Interviewer: What surface does this binder cover? The target is the association domain of a Chlamydomonas calcium/calmodulin-dependent protein kinase II, with the sequence: MIFSKNFTRNLSYQRSYQRRLQRISVLSRRDIVMANTEADIIAITQRLLNSISIGDYDTYKTLCAPDLTCFEPESAGHQVEGLDFHKYYFDHIDYSAAALARSQGQPLNLNTIVAPKVRILGSDAAVISYVRLTQKGGPNPVTAKAEETRIWEKRSGSWVLVHFHKSVS

The starting design, an 82-residue minibinder, is: NEELRQEIRMELLVAIDNARDAAFDTMMAAIAAIFSGQREAGGSELGERLEELKEKVVETYKKIKEALQKLAETVEETFPEQ

Designer: It covers the target's aromatic Phe85, Tyr88, Tyr89 and His92, bordered by His78 and Glu81 at one end and Asp94, Lys136 and Pro139 at the other. The binder's first helix makes most of the contact, helped by its second. All structures and binding outcomes here are computer predictions, not measurements.

Interviewer: The first step is M27L+M28N+R39K. Binder Met27 touches target His92, Met28 lies on the aromatic patch, and Arg39 holds target Glu81 and the Gln79 backbone. Does the model have it attaching better?

Designer: No, far less well, so the start remains our reference, the best design so far. Lys39 keeps the salt bridge but loses the backbone hydrogen bond, and Asn28 leaves target Tyr88. A short polar amide probably suits these rings poorly.

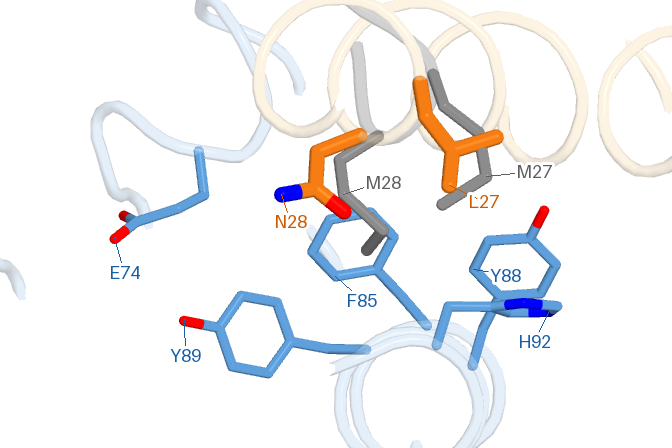
M28N and M27L near target Glu74, Phe85, Tyr88, Tyr89 and His92, with old side chains gray, new ones orange and target residues blue. Dashes in these pictures mark polar contacts in a single prediction; a bond that most other predictions lack is treated as absent in the text.

Interviewer: In F24Y+A32N+R39E, Phe24 starts against target Tyr89, His92 and Ile93, Ala32 against Ser75 and Phe85, and Arg39 against Glu81. Is binding predicted to be stronger?

Designer: No, it appears weaker. The binder lies differently, with Tyr24 beside target Arg47 and Asn50. In the original pose, Glu39 would face a like charge, which may help displace it.

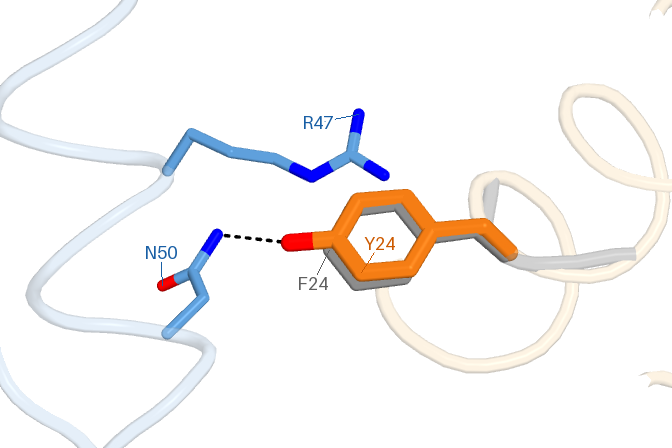
F24Y with target Arg47 and Asn50, the old binder overlaid on the new pose.

Interviewer: R20A+I31V+A33V changes Arg20, paired with target Asp94; Ile31, on Phe85 and Tyr88; and Ala33, on His78. Is this a poorer binder in the model?

Designer: Yes, poorer. Val31 keeps its partners, but Ala20 loses the salt bridge and Val33 only grazes target His78. Those losses may outweigh a new salt bridge from binder Asp17 to target Lys136.

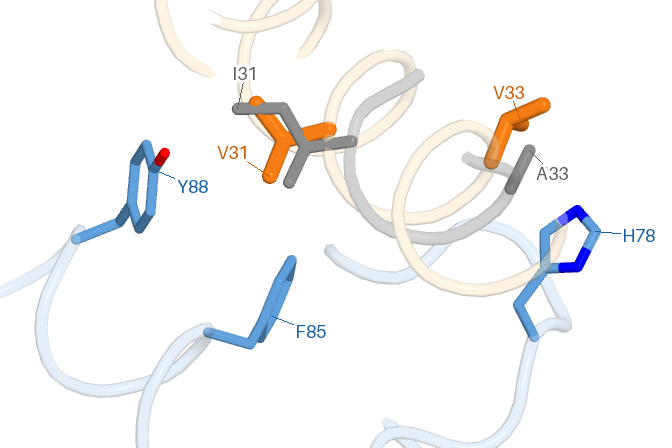
I31V and A33V with target His78, Phe85 and Tyr88.

Interviewer: K65N replaces a second-helix lysine resting on target Asp94. Is attachment expected to improve?

Designer: Yes, and this becomes the reference. Asn65 makes no lasting contact, while binder Asp17 pairs with target Lys136. That pair also formed in the previous, weaker variant, so the contacts don't fully explain the gain.

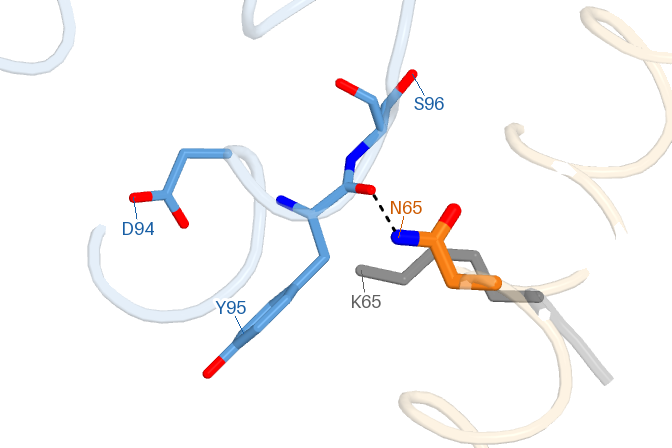
K65N with target Asp94, Tyr95 and Ser96.

Interviewer: Next is R20W, where Arg20 now rests on target Ala97. Is it predicted to bind more strongly?

Designer: No, it appears comparable, and the reference stays. Trp20 lies against target Ser96 instead. This peripheral position seems to tolerate a large ring without profiting from it.

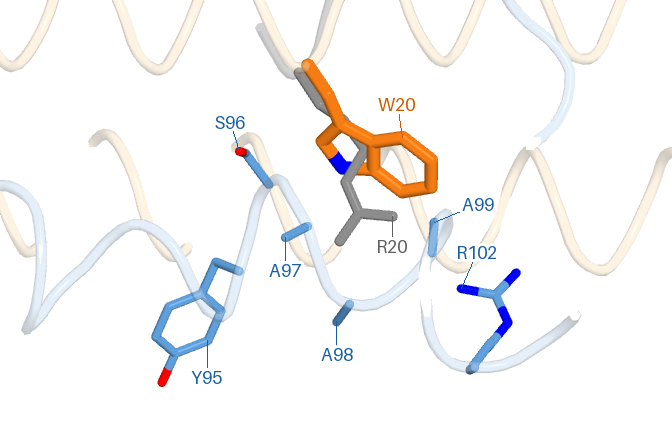
R20W with target Tyr95 through Ala99 and Arg102.

Interviewer: F24D+F35Y+R39A alters Phe24, on target Tyr89, His92 and Ile93; Phe35, on Asp84, Phe85 and Tyr88; and Arg39, on Gln79 and Glu81. Is it a poorer binder, as modelled?

Designer: Yes, much poorer, with no reliable placement on the target. Putting a charge into a hydrophobic contact while removing a salt bridge plausibly costs too much.

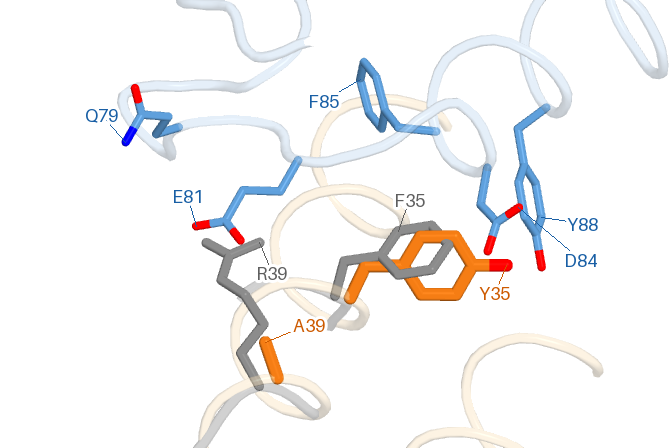
F35Y and R39A overlaid on the earlier pose, with target Gln79, Glu81, Asp84, Phe85 and Tyr88.

Interviewer: In M27F+F35M+G47S, Met27 touches target His92, Phe35 touches Asp84, Phe85 and Tyr88, and Gly47 has no regular partner. Does the model show better attachment?

Designer: Yes, and all three are carried forward. Phe27 and Met35 keep the same partners, Ser47 stays out of contact, and binder Lys54 reaches target Tyr88. Flexible methionine may fit around the rings, and phenylalanine offers histidine a broad face, but the credit can't be divided.

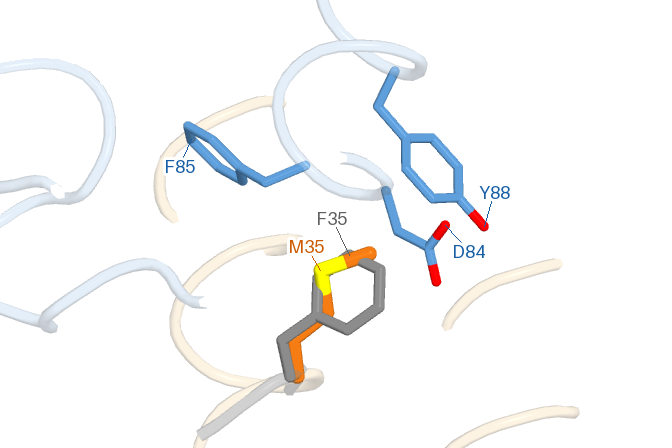
F35M with target Asp84, Phe85 and Tyr88.

Interviewer: What about V14T+R39Y+K62M? Val14 sits on target Asn140, Arg39 holds Gln79 and Glu81, and Lys62 brushes His92. Is predicted binding stronger?

Designer: No, far weaker. Thr14 keeps its partner, but Tyr39 hardly reaches target Glu81. Binder Phe27 leaves target His92, and binder Asp25 approaches the like-charged target Glu74. Losing the arginine's polar anchor is a likely contributor.

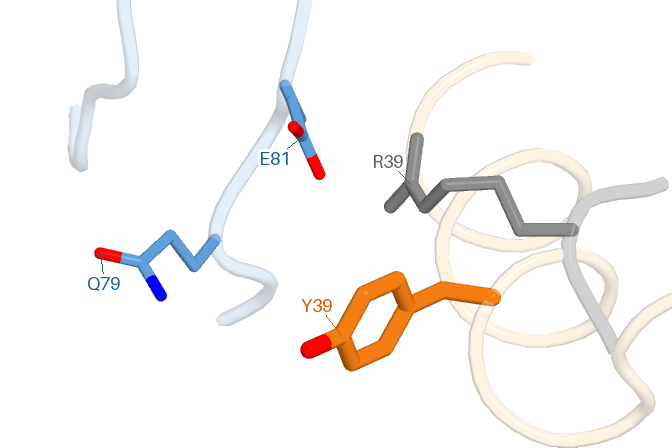
R39Y with target Gln79 and Glu81.

Interviewer: V14T+I31L+K62L revisits Val14 and Lys62, beside target Asn140 and His92, and changes Ile31, on Phe85 and Tyr88. Is it expected to be a poorer binder?

Designer: Yes, by a wide margin. No dependable pose emerges, so contacts can't explain it. Leucine branches differently from isoleucine and might fit badly, though Thr14 also appeared in the previous loss.

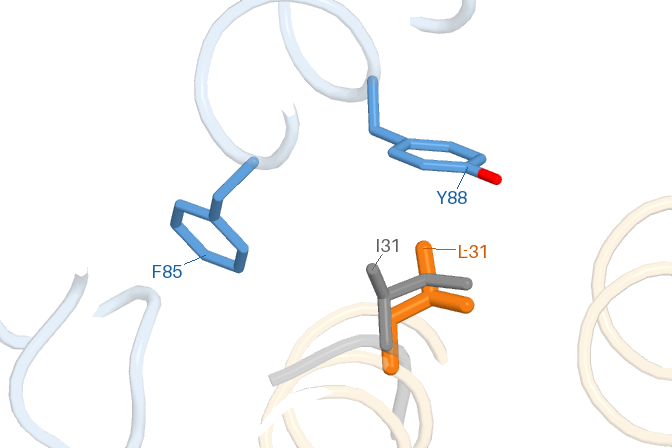
I31L overlaid on the earlier pose, with target Phe85 and Tyr88.

Interviewer: In E7R+M28K+M35Q, Glu7 is off the interface, while both methionines lie on target Phe85 and Tyr88. Is modelled attachment better?

Designer: No, much worse. Lys28 forms salt bridges with target Glu72 and Glu74, and Gln35 bonds to the Glu81 backbone. But the binder shifts, and its Ile31 leaves target Tyr88. The polar contacts apparently can't replace the hydrophobic packing.

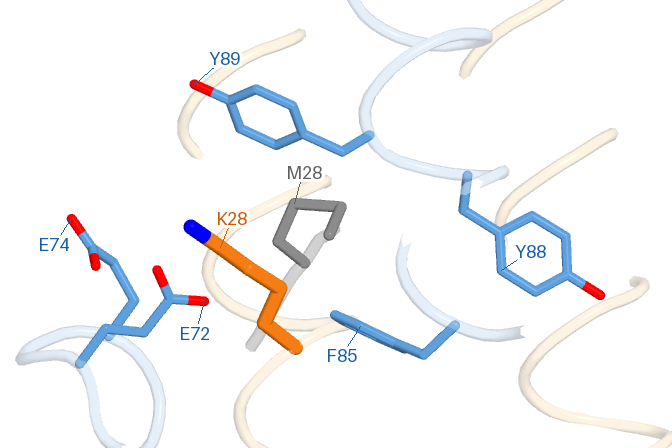
M28K with target Glu72, Glu74, Phe85, Tyr88 and Tyr89.

Interviewer: And M35Q alone, where Met35 contacts target Asp84, Phe85 and Tyr88? Is stronger binding predicted?

Designer: No, far weaker. Gln35 only skims those residues. Glutamine is about methionine's size, so polarity is the likely problem: an amide gives up water to sit against rings and gets little back.

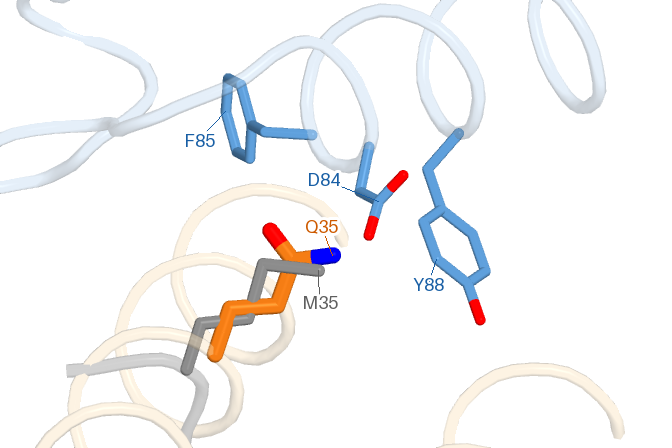
M35Q with target Asp84, Phe85 and Tyr88.

Interviewer: A33L+K54Y+N65G changes Ala33, now just brushing target His78; Lys54, on Tyr88; and Asn65, grazing Asp94. Does the model make it a poorer binder?

Designer: Yes, much poorer. Leu33 meets target His78 and Tyr54 hydrogen-bonds to Tyr88, but binder Phe24, Phe27 and Ile31 lose target Ile93, His92 and Tyr88, respectively. Added bulk may disturb the central packing, and glycine may loosen the second helix.

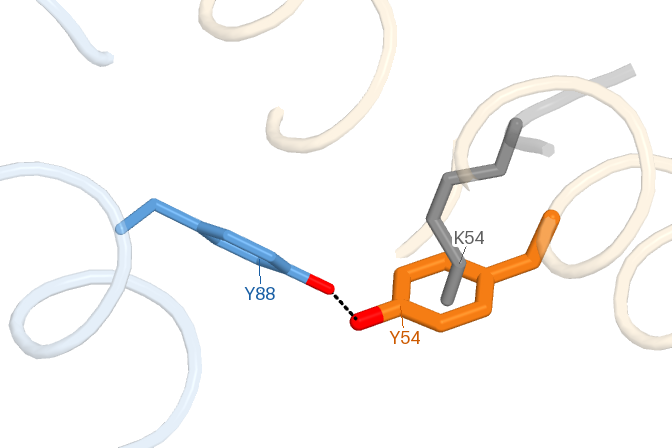
K54Y with target Tyr88.

Interviewer: In M10W+I31L+Q69M, Met10 rests on target Pro139, Ile31 on Phe85 and Tyr88, and Gln69 lightly on Asp94. Should we expect better attachment?

Designer: No, the prediction is far worse. The new side chains reach the same partners, yet the binder shifts, and its Phe24 and Phe27 leave target Ile93 and His92. Both Leu31 variants fare badly, suggesting shape matters there, although neither isolates it.

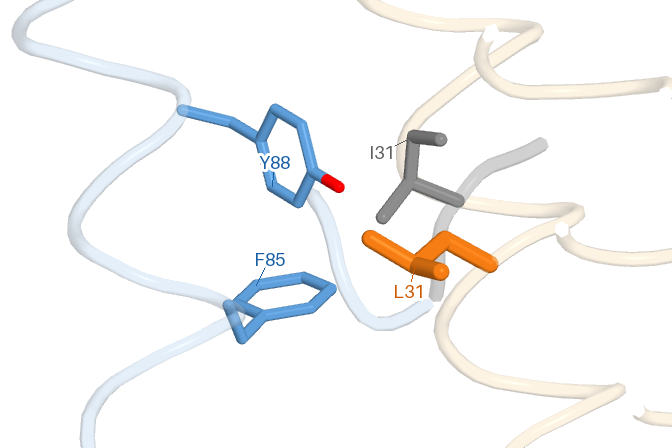
I31L with target Phe85 and Tyr88.

Interviewer: M10Q+D25M+T60A changes Met10, on target Pro139, along with Asp25 and Thr60, which have no stable partners. Is it predicted to bind more strongly?

Designer: Yes, making it the new reference. Gln10 hydrogen-bonds to the target's Pro139 backbone, and Met25 lies on Pro73 and Glu74. Binder Met28 also reaches that glutamate, and binder Ala29 forms a backbone-to-backbone hydrogen bond with it. Removing a negative charge near an acidic patch probably lets the helix settle closer, though these substitutions come together.

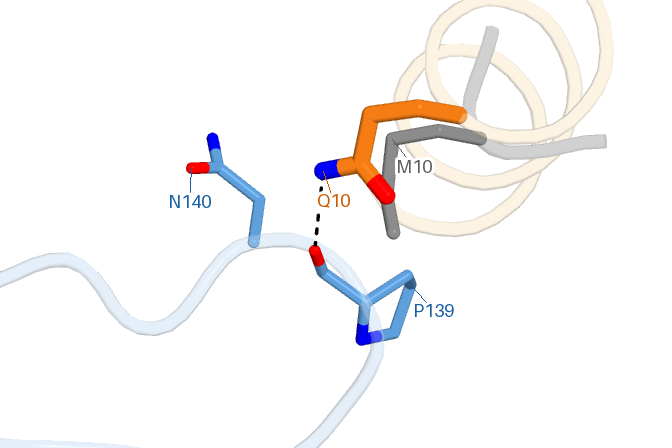
M10Q with target Pro139 and Asn140.

Interviewer: Then N65K+E76D+P80A. Asn65 grazes target Asp94, while binder Glu76 and Pro80 are out of contact. Is this a poorer predicted binder?

Designer: Yes, far poorer. None of the new residues makes lasting contact, yet binder Arg39 loses its bonds to target Gln79 and Glu81, and binder Arg20 nears the like-charged target Lys136. This agrees with the earlier preference for Asn65, but the mechanism is unclear.

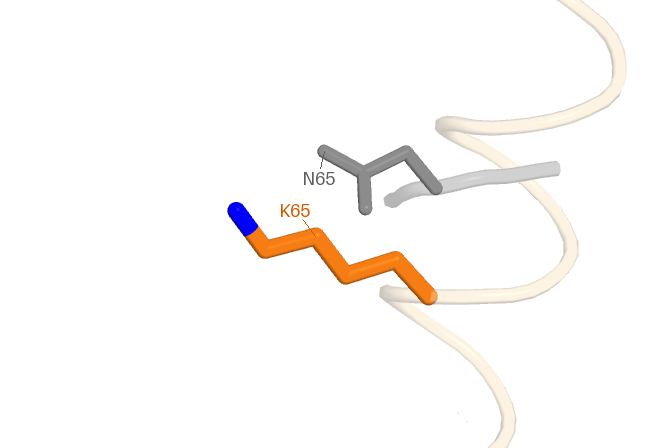
N65K, the old binder overlaid on the new pose, with no target residue close enough to draw.

Interviewer: In R20Q+M25D+M35Y, Arg20 now has no fixed partner, Met25 covers target Pro73 and Glu74, and Met35 meets Asp84, Phe85 and Tyr88. Does modelled attachment improve?

Designer: No, it falls sharply. Tyr35 keeps those partners, but Asp25 disengages, and binder Met28 and Ala29 lose target Glu74. Restored charge repulsion is a plausible cause, though the tyrosine could contribute.

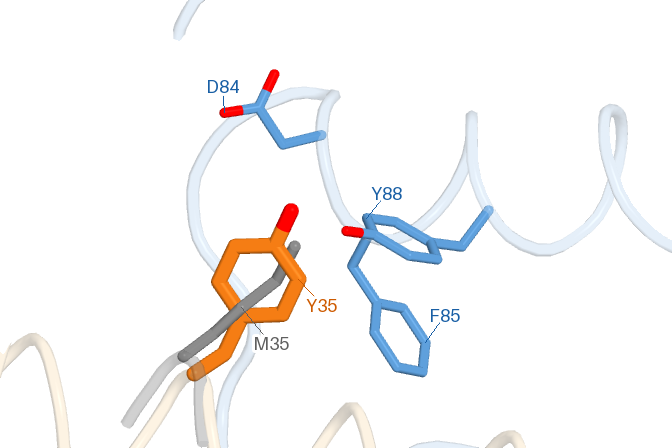
M35Y with target Asp84, Phe85 and Tyr88.

Interviewer: I31V+A33G+S36T changes Ile31, on target Phe85 and Tyr88, plus Ala33 and Ser36, both on His78, the serine with a hydrogen bond. Is stronger binding predicted?

Designer: No, it appears comparable, so the reference stands. Val31 keeps both rings and Thr36 keeps the hydrogen bond, while Gly33 makes only slight contact. Valine preserves isoleucine's branching near the backbone, and threonine preserves serine's hydroxyl, which probably explains the tolerance.

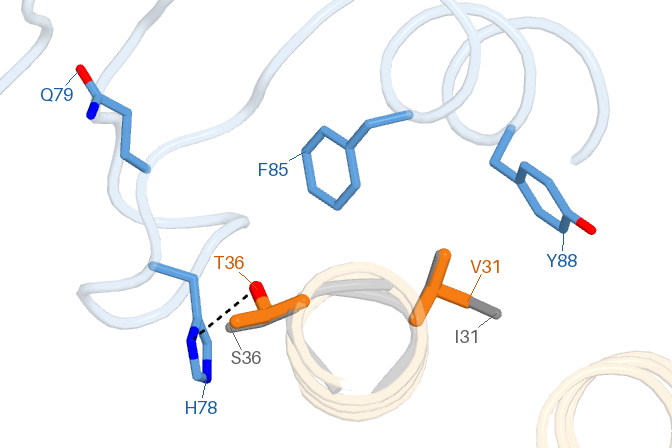
I31V and S36T with target His78, Gln79, Phe85 and Tyr88.

Interviewer: In A32L+S36Q+K54I, Ala32 nestles against target Ser75, His78 and Phe85, Ser36 bonds to His78, and Lys54 lies on Tyr88. Is it a poorer binder in the model?

Designer: Yes, much poorer. Leu32 reaches target Val80, Gln36 bonds to the Gln79 backbone instead, and Ile54 stays on Tyr88. But binder Met25 loses target Pro73, and Met28 and Ala29 lose target Glu74. The larger side chains probably wedge the helix away.

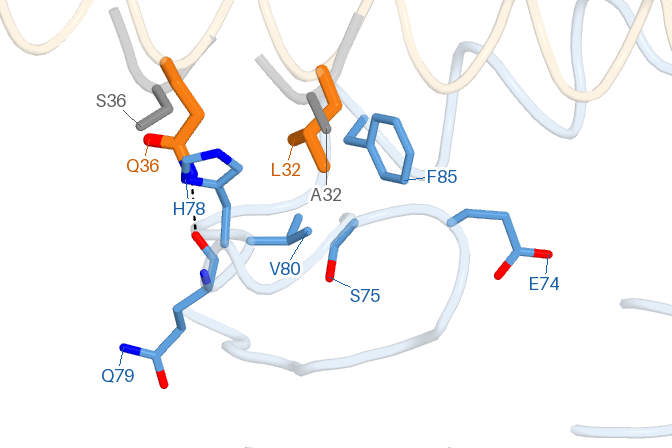
A32L and S36Q with target Glu74, Ser75, His78, Gln79, Val80 and Phe85.

Interviewer: Which design is best overall?

Designer: The one carrying M10Q+D25M+M27F+F35M+G47S+T60A+K65N. It is predicted to bind far better than the start, with a confidently modelled interface. Its sequence is: NEELRQEIRQELLVAIDNARDAAFMTFMAAIAAIMSGQREAGGSELSERLEELKEKVVEAYKKINEALQKLAETVEETFPEQ

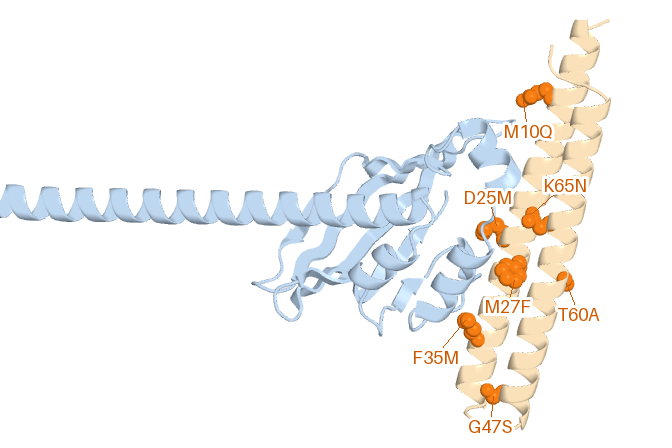
The final complex, target pale blue and binder pale orange, with side chains that differ from the start as orange spheres.

Interviewer: So what does this target want from a binder?

Designer: The predictions favor a hydrophobic helix face, here Phe24, Phe27, Met28, Ile31 and Met35, over target Phe85, Tyr88, Tyr89 and His92. They favor small residues at binder positions 32, 33 and 36, with a hydroxyl at 36 for target His78, and uncharged Met25 beside target Glu74.

Polar contacts belong around that core: binder Arg39 with target Glu81 and the Gln79 backbone, binder Asp17 and Asp21 with target Lys136, and binder Gln10 with the target's Pro139 backbone. Asparagine is preferred to lysine at binder position 65.

The clearest thing to avoid is polar glutamine at binder position 35. Combined substitutions also argue, less firmly, against polar residues at 24 or 28, an acid at 25, leucine at 31, bulk at 32 or 33, and replacing Arg39.